Researcher: One tyrosine on this target, calpastatin from Prevotellaceae, sits among loops from both chains of an antibody Fv.

The target sequence is: MNENEYNLQRFVDAQETEYATALSEIRSGGKRSHWIWYIFPQQKGLGHSYNSEYYGLDGTGEARAYLAHPLLGARLREISAALLKHKGRTTIRRLMGSQIDVLKLRTCMQLFDSISPGDIFAEVLDAFFNAKEE

The starting Fv is: VH: QVQLQQSGPELVRPGVSVKISCKGSGHTFTKYFMHWVRQSHVKSLEWIGVISLDAGFTNYNQRFKGKATMTVDKSSSTAYLELARLTSEDSAIYYCSRTPGKLSKYLEYWGQGTTLTVSS VL: DIMLTQSPLSLPVSLGDQASISCRSSQGYDEDDEEITVEWYLQKPGQSPKLLIYKTSNRASGVPDRFSGSGSGTDFILKISRVEAEDLGVYYCFQSLVFPLTFGGGTKLEIK

Predicted structure:
């Protein structure tokens, strides 16, 4: 087993059925089902849920690998752009469906902004989280 | 069809270790989670832990940390449970069990069980 | 840890009776604000547990429609509309959303 290689396939597998659902829900006004972990990944260590532990990213190294992945990186940017199309028309609380998922989105965007500054992730943070109502 | 074949019964003395195997067949081994569950003398089912065959991911019930070690051999499609420093309290039936996939977490397929007897 | 408490511990019945088995969870939601769901298993003597119901109310493949599951929040129920001899054994509820994964203590369905 290659200890220095990340198993990004776990995200590719989950997204094979879940990405189209997630993108469609965001485009049509908000999240209605449970997909946050596979679509807006989190760093490891936040909780005890099965999904939080299995789909948790191993530090910024795995986040860089995720973003560099031709499918996963493209999808993360695409669904981030889909969020941005709601800027000024609805709240992030309505889009994400729960306060927990708002916080997960925020930490996901902060993580990817830290490794890719000036990217779409900073735009999502500015549009929905900087000094404005949610 | 999914089958989980476990190694046979074990009768051992206290203080030794034992390694129980669970061989899967008829499926892509890396597309699900494998769990270990024990059923003790008092008929209580206890979850021991989960291992993912694709990532080396493990999560152990704290009650079995230091007692149980889960491993996998992808080439033989076999999961293993090693139990260390056995005492009579470890006498139980040990099951492997598999999820239907990675998104559904319930235990759908079960091995036949391996009876471990630790006698003084 | 999520504790699952089953009642009754033993349920004597006559064949043809309706039976109900209760499972109560120590919490109704996980850390991700998802509702707790349970599975139900039947273990007959000398056999491995067999899945009956998953995600609270869905019958597994091949399970007769006399079995039904329901519940929400912290309270879950397995019902058997007409008990048959093959239904006798020990029933367990189980949750698979939060580590450590946990089983209920079991309910023995037996002939009175």
């Amino acid at each position: 087993m290659n200890e220095n290689e990340y198993n990004l396939q776990r995200f590719v597998d989950a997204q094979e059925t879940e990405y189209a659902t997630a993108l469609s829900e965001i485009r049509s006004g908000g999240k209605r089902s449970h997909w946050i972990w596979y679509i807006f990944p989190q760093q490891k260590g936040l909780g005890h849920s099965y999904n939080s532990e299995y789909y948790g990213l191993d530090g910024t190294g795995e986040a860089r690998a995720y973003l560099a992945h031709p499918l996963l990186g493209a999808r993360l940017r695409e669904i981030s752009a889909a969020l941005l199309k709601h800027k000024g028309r609805t709240t992030i609380r309505r889009l994400m469906g729960s306060q927990i998922d708002v916080l997960k989105l925020r930490t996901c965007m902060q993580l990817f902004d830290s490794i890719s500054p000036g990217d779409i992730f900073a735009e999502v943070l500015d549009a929905f989280f900087n000094a404005k109502e949610e | 069809q999914v089958q989980l074949q476990q190694s046979g019964p074990e009768l051992v003395r206290p203080g030794v270790s034992v390694k129980i195997s669970c061989k899967g067949s008829g499926h892509t081994f890396t597309k699900y989670f494998m769990h270990w569950v024990r059923q003790s003398h008092v008929k209580s089912l206890e979850w021991i832990g989960v291992i993912s065959l694709d990532a080396g991911f493990t999560n152990y019930n704290q009650r079995f940390k230091g007692k149980a070690t889960m491993t996998v051999d992808k080439s033989s499609s076999t999961a293993y449970l090693e139990l260390a420093r056995l005492t009579s309290e470890d006498s139980a039936i040990y099951y492997c069990s598999r999820t239907p996939g990675k998104l559904s977490k319930y235990l759908e397929y079960w091995g036949q069980g391996t009876t471990l007897t630790v006698s003084s | 840890d999520i504790m699952l408490t089953q009642s009754p511990l033993s349920l004597p019945v006559s064949l043809g009776d309706q039976a109900s088995i209760s499972c109560r969870s120590s919490q109704g939601y996980d850390e991700d604000d998802e509702e707790i769901t349970v599975e139900w298993y039947l273990q007959k003597p000398g056999q491995s547990p067999k899945l009956l119901i998953y995600k609270t109310s869905n019958r597994a493949s091949g399970v007769p429609d006399r079995f039904s599951g329901s519940g929400s929040g912290t309270d879950f129920i397995l019902k058997i509309s007409r008990v048959e001899a093959e239904d006798l054994g020990v029933y367990y509820c189980f949750q698979s959303l939060v580590f450590p994964l946990t089983f209920g203590g079991g309910t023995k369905l037996e002939i009175k």

Modeller: That is target Y50, numbering sequentially along each chain rather than by an antibody scheme. All structures and binding changes here are computed, and none is confirmed by experiment.

Researcher: Heavy G56, in CDR-H2, has no lasting contact with the target. What does G56S do?

Modeller: It is predicted to bind better and becomes the best design so far. The serine hydrogen-bonds to target N7, so the gain probably comes from placing a hydroxyl beside that amide.

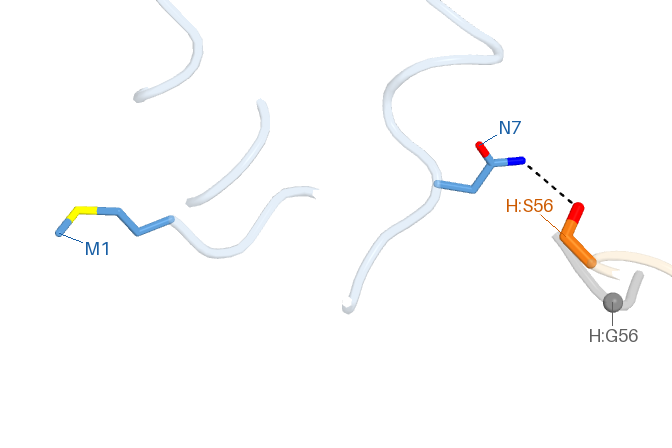
Heavy G56S is shown near target M1 and N7, with the old residue gray, the new one orange and the target's residues blue. Only one of the repeated predictions is pictured each time, with dashes for its possible hydrogen bonds; the text counts only contacts that most of the models share.

Researcher: Next door, heavy F57 rests against target E53 and Y54. What about F57V?

Modeller: The variant is far less likely to bind, by the model, so F57 stays. No reliable bound structure emerges, but valine may be too short to replace the ring.

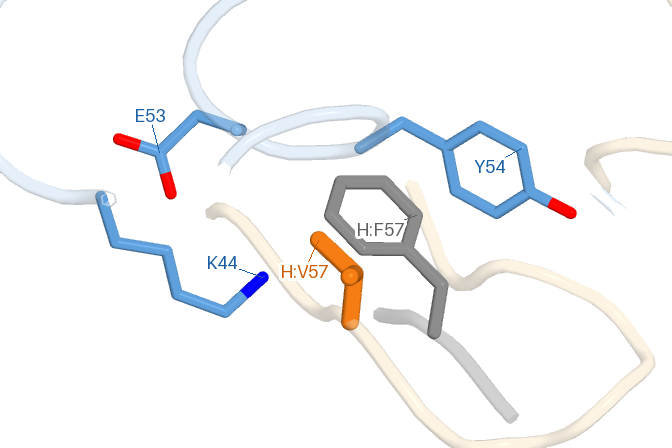
Heavy F57V is shown with target K44, E53 and Y54.

Researcher: In CDR-H3, heavy K105 touches target Y50 and hydrogen-bonds to target N51. How does K105N fare?

Modeller: It is expected to hurt and is dropped. Asparagine still touches Y50, which gains a backbone hydrogen bond from heavy K102, but the N51 bond disappears. Lysine's reach or charge probably matters.

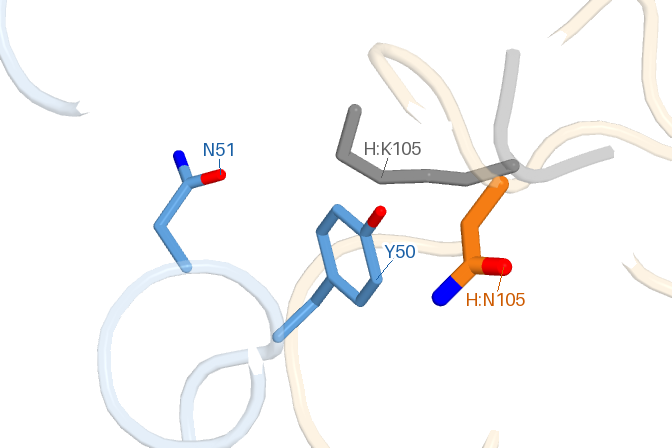
Heavy K105N is shown with target Y50 and N51.

Researcher: And heavy F57H, replacing the ring against target E53 and Y54 with another aromatic?

Modeller: Predicted binding is much weaker, so phenylalanine remains. There is no trustworthy pose to inspect, though the result suggests a smaller, polar ring is a poor substitute.

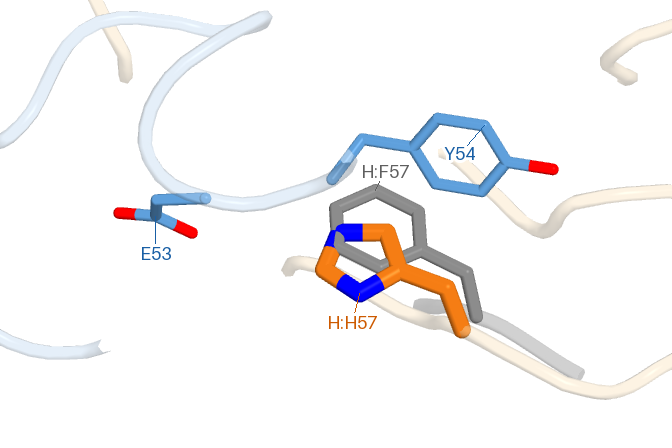
Heavy F57H is shown with target E53 and Y54.

Researcher: Light L97, in CDR-L3, shares a backbone-to-backbone hydrogen bond with target Y50. What happens with L97Y?

Modeller: It is predicted to bind worse and is set aside. That bond survives, but light E31 loses its bond to the backbone of target S49. The bulkier ring may disturb neighbouring CDR-L1.

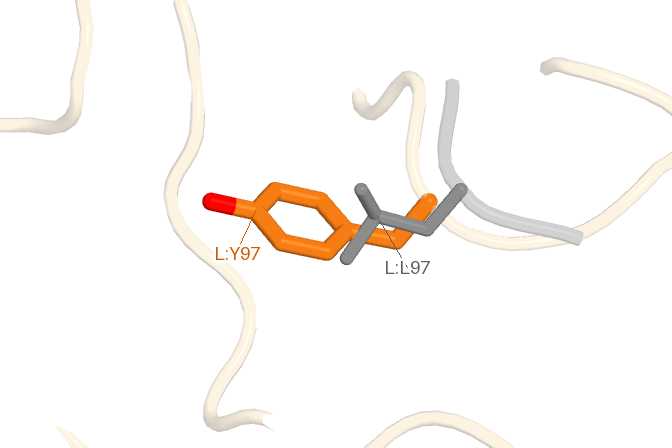
Light L97Y is shown, with no target residue near enough to draw.

Researcher: In CDR-L1, light E34 lies against target H34. What does E34D change?

Modeller: Predicted binding is about the same, and E34 stays. The shorter aspartate has no persistent target contact, while heavy S56 settles against target N7. The H34 contact seems to contribute little.

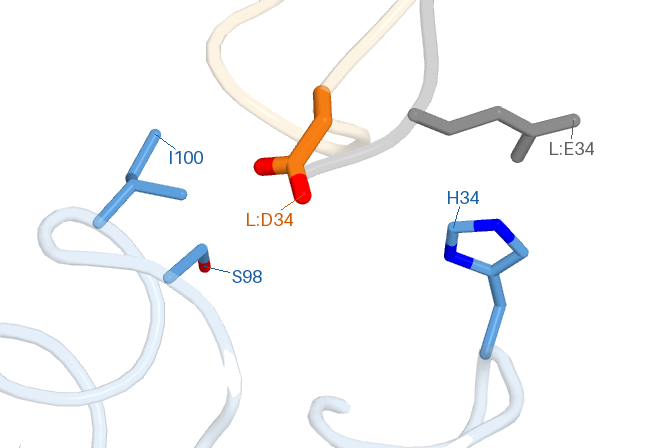
Light E34D is shown with target H34, S98 and I100.

Researcher: Heavy F33, in CDR-H1, presses against target Y50 and Y54. What about F33H?

Modeller: This variant is predicted to bind far more tightly and is now the best design so far. Histidine touches both tyrosines and hydrogen-bonds to Y50, as heavy H35 now does too. Heavy K31 gains a salt bridge to target D13, while heavy K105 loses its bond to target N51. Giving Y50 polar partners while preserving ring contact is the likely benefit.

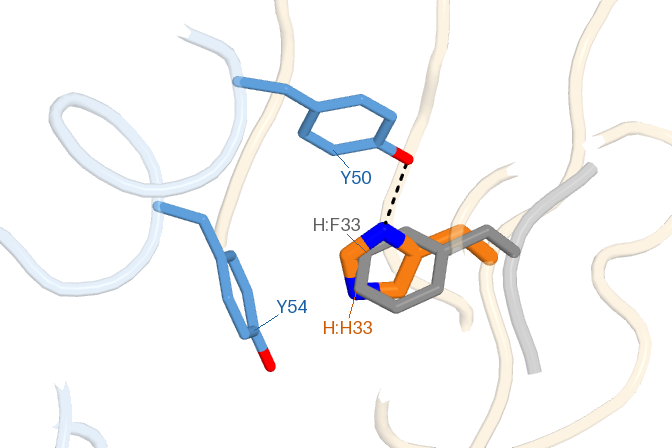
Heavy F33H is shown with target Y50 and Y54.

Researcher: With that histidine bonded to target Y50 and touching both tyrosines, what does heavy H33Y do?

Modeller: By the model, binding becomes far less likely, so H33 is kept. No dependable pose results. Tyrosine can hydrogen-bond too, but it is longer than either histidine or phenylalanine and may crowd the site.

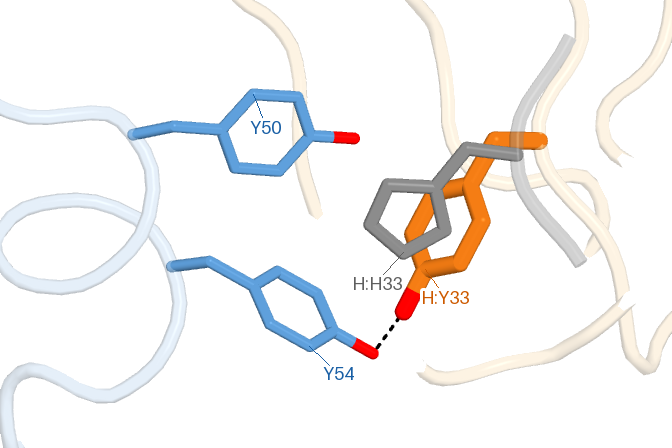
Heavy H33Y is shown with target Y50 and Y54.

Researcher: Light D32 touches target W37 and forms a salt bridge with target K104. How does D32N compare?

Modeller: It comes out about level in the prediction and is not adopted. Asparagine keeps W37 and trades the bridge for a hydrogen bond to target S49. Light E31 loses contact with target H48, and light D33 leaves target K31 and H34 for I100. The loop seems able to compensate by changing partners.

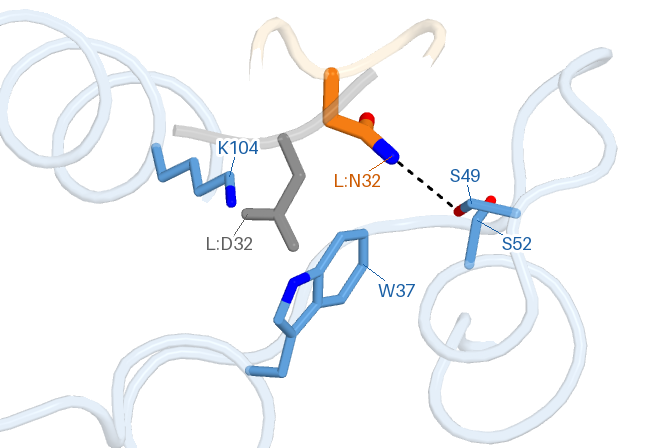
Light D32N is shown with target W37, S49, S52 and K104, the old binder overlaid on the new pose.

Researcher: Light D33 forms a salt bridge with target K31, hydrogen-bonds to target H34 and sits near the like-charged target D101. And D33E?

Modeller: Little change in binding is expected, so D33 remains. Glutamate lies against target W37 instead, light D32 bonds to target S52, and heavy K31 loses its packing against target D13. Escaping the repulsion may offset the lost bonds.

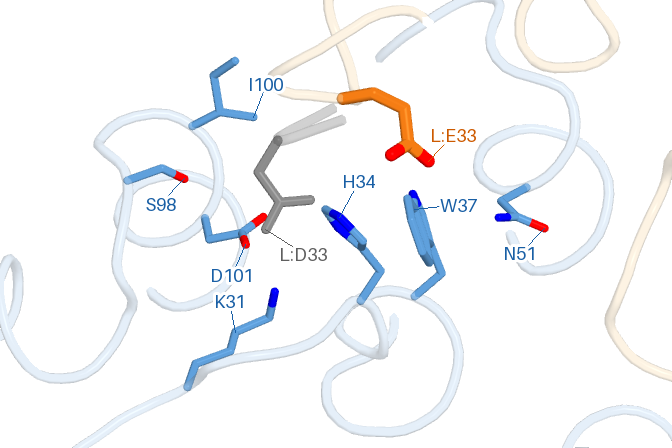
Light D33E is shown with target residues including K31, H34, W37 and D101.

Researcher: Heavy P100, in CDR-H3, makes no consistent target contact. What comes of P100A?

Modeller: The edit is expected to help and joins the best design so far. Alanine makes no consistent contact either, but heavy K105 gains a hydrogen bond to target Y55. Removing proline's constraint may let the loop position that lysine better.

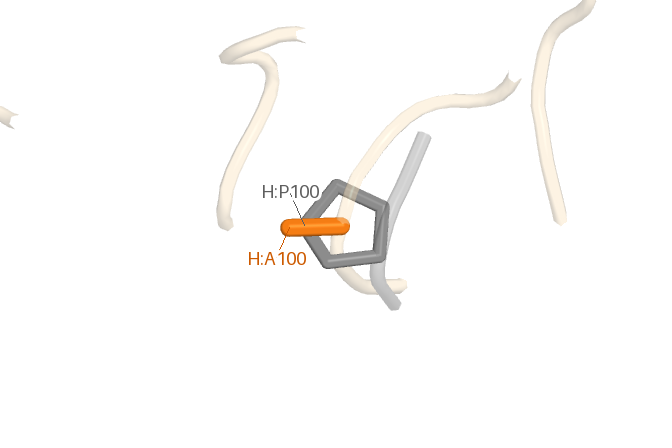
Heavy P100A is shown, with no target residue near enough to draw.

Researcher: Light F99 touches target Y50 and E53, and its backbone bonds to that of target H48. What about F99R?

Modeller: It is predicted to bind far worse, and F99 stays. The model cannot place the complex reliably. Although target E53 offers an opposite charge, arginine probably cannot replace the nonpolar ring beside Y50.

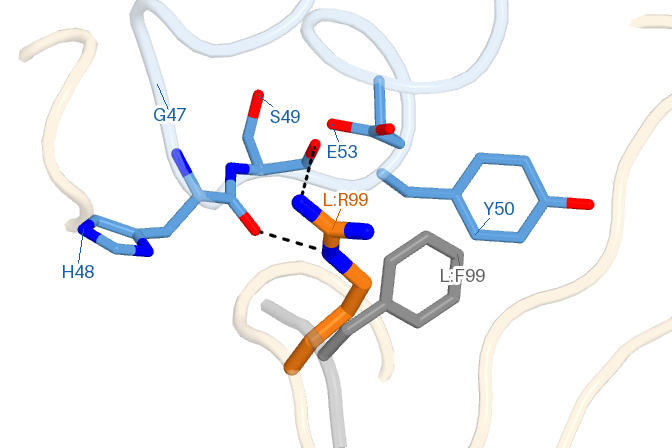
Light F99R is shown with target G47, H48, S49, Y50 and E53.

Researcher: Heavy L103 nestles against target A14, E18 and Y38. How does L103H do?

Modeller: Weaker binding is predicted, so leucine is retained. Histidine keeps A14 and E18 but loses Y38, suggesting this patch prefers a nonpolar side chain. Light D32 bonds to target S49 and escapes the charge of target D101, apparently without making up the loss.

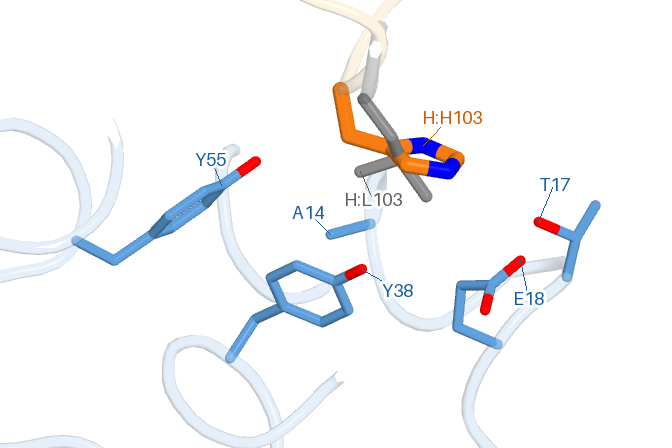
Heavy L103H is shown with target A14, T17, E18, Y38 and Y55.

Researcher: Heavy K31 lies against target D13 in a salt bridge. What does K31V do?

Modeller: The variant is about as likely to bind, by the model, and K31 stays. Valine only grazes D13, while heavy K102 bonds to that residue's backbone. The bridge may be dispensable, or the new bond may compensate.

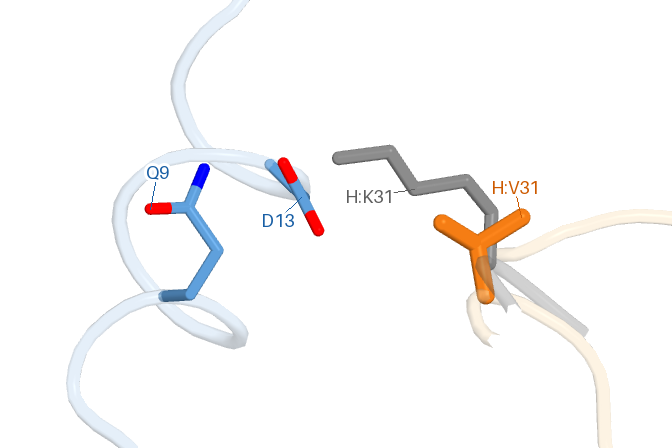
Heavy K31V is shown with target Q9 and D13.

Researcher: What about heavy F57L, putting leucine where the ring meets target E53 and Y54?

Modeller: It is expected to hurt greatly and is dropped. Leucine touches target Y50, E53 and Y54, and heavy D54 gains contacts with target N7 and Y54. However, hydrogen bonds from heavy S56 to target N7 and heavy K105 to target Y55 vanish, as does light Y29's contact with target S49. Taken with valine and histidine, this suggests that phenylalanine's broad, nonpolar ring helps seat the wider interface.

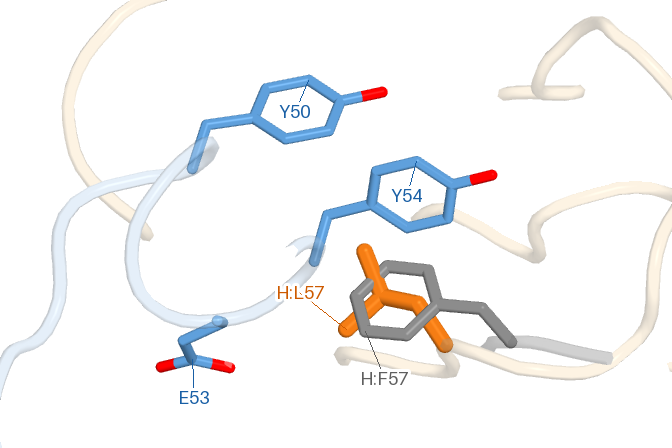
Heavy F57L is shown with target Y50, E53 and Y54.

Researcher: Which design is best overall?

Modeller: The one carrying heavy F33H+G56S+P100A, predicted to bind far better than the start, with a confidently modelled interface.

Its sequence is: VH: QVQLQQSGPELVRPGVSVKISCKGSGHTFTKYHMHWVRQSHVKSLEWIGVISLDASFTNYNQRFKGKATMTVDKSSSTAYLELARLTSEDSAIYYCSRTAGKLSKYLEYWGQGTTLTVSS VL: DIMLTQSPLSLPVSLGDQASISCRSSQGYDEDDEEITVEWYLQKPGQSPKLLIYKTSNRASGVPDRFSGSGSGTDFILKISRVEAEDLGVYYCFQSLVFPLTFGGGTKLEIK

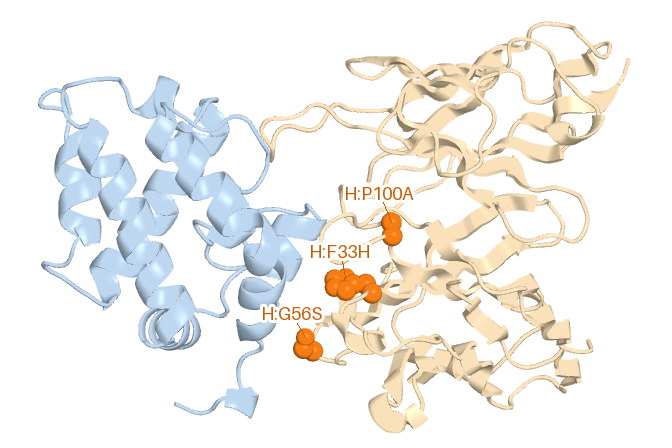
The final complex is shown with the target pale blue, the binder pale orange and the side chains of heavy F33H+G56S+P100A as orange spheres.

Researcher: What does this target want from a binder?

Modeller: The predictions favor surrounding target Y50 and Y54 with well-fitted rings and polar partners: histidine at heavy 33, supported by heavy H35, and phenylalanine at heavy 57 and light 99. Around that core, they favor serine at heavy 56 for target N7, leucine at heavy 103 for target Y38, a long lysine at heavy 105, and alanine over proline at heavy 100. Light 32 to 34 tolerate single conservative edits, and heavy 31 tolerates valine. The predictions argue against shrinking heavy 57 or 105, placing tyrosine at heavy 33 or light 97, and putting polar or charged side chains at heavy 103 or light 99.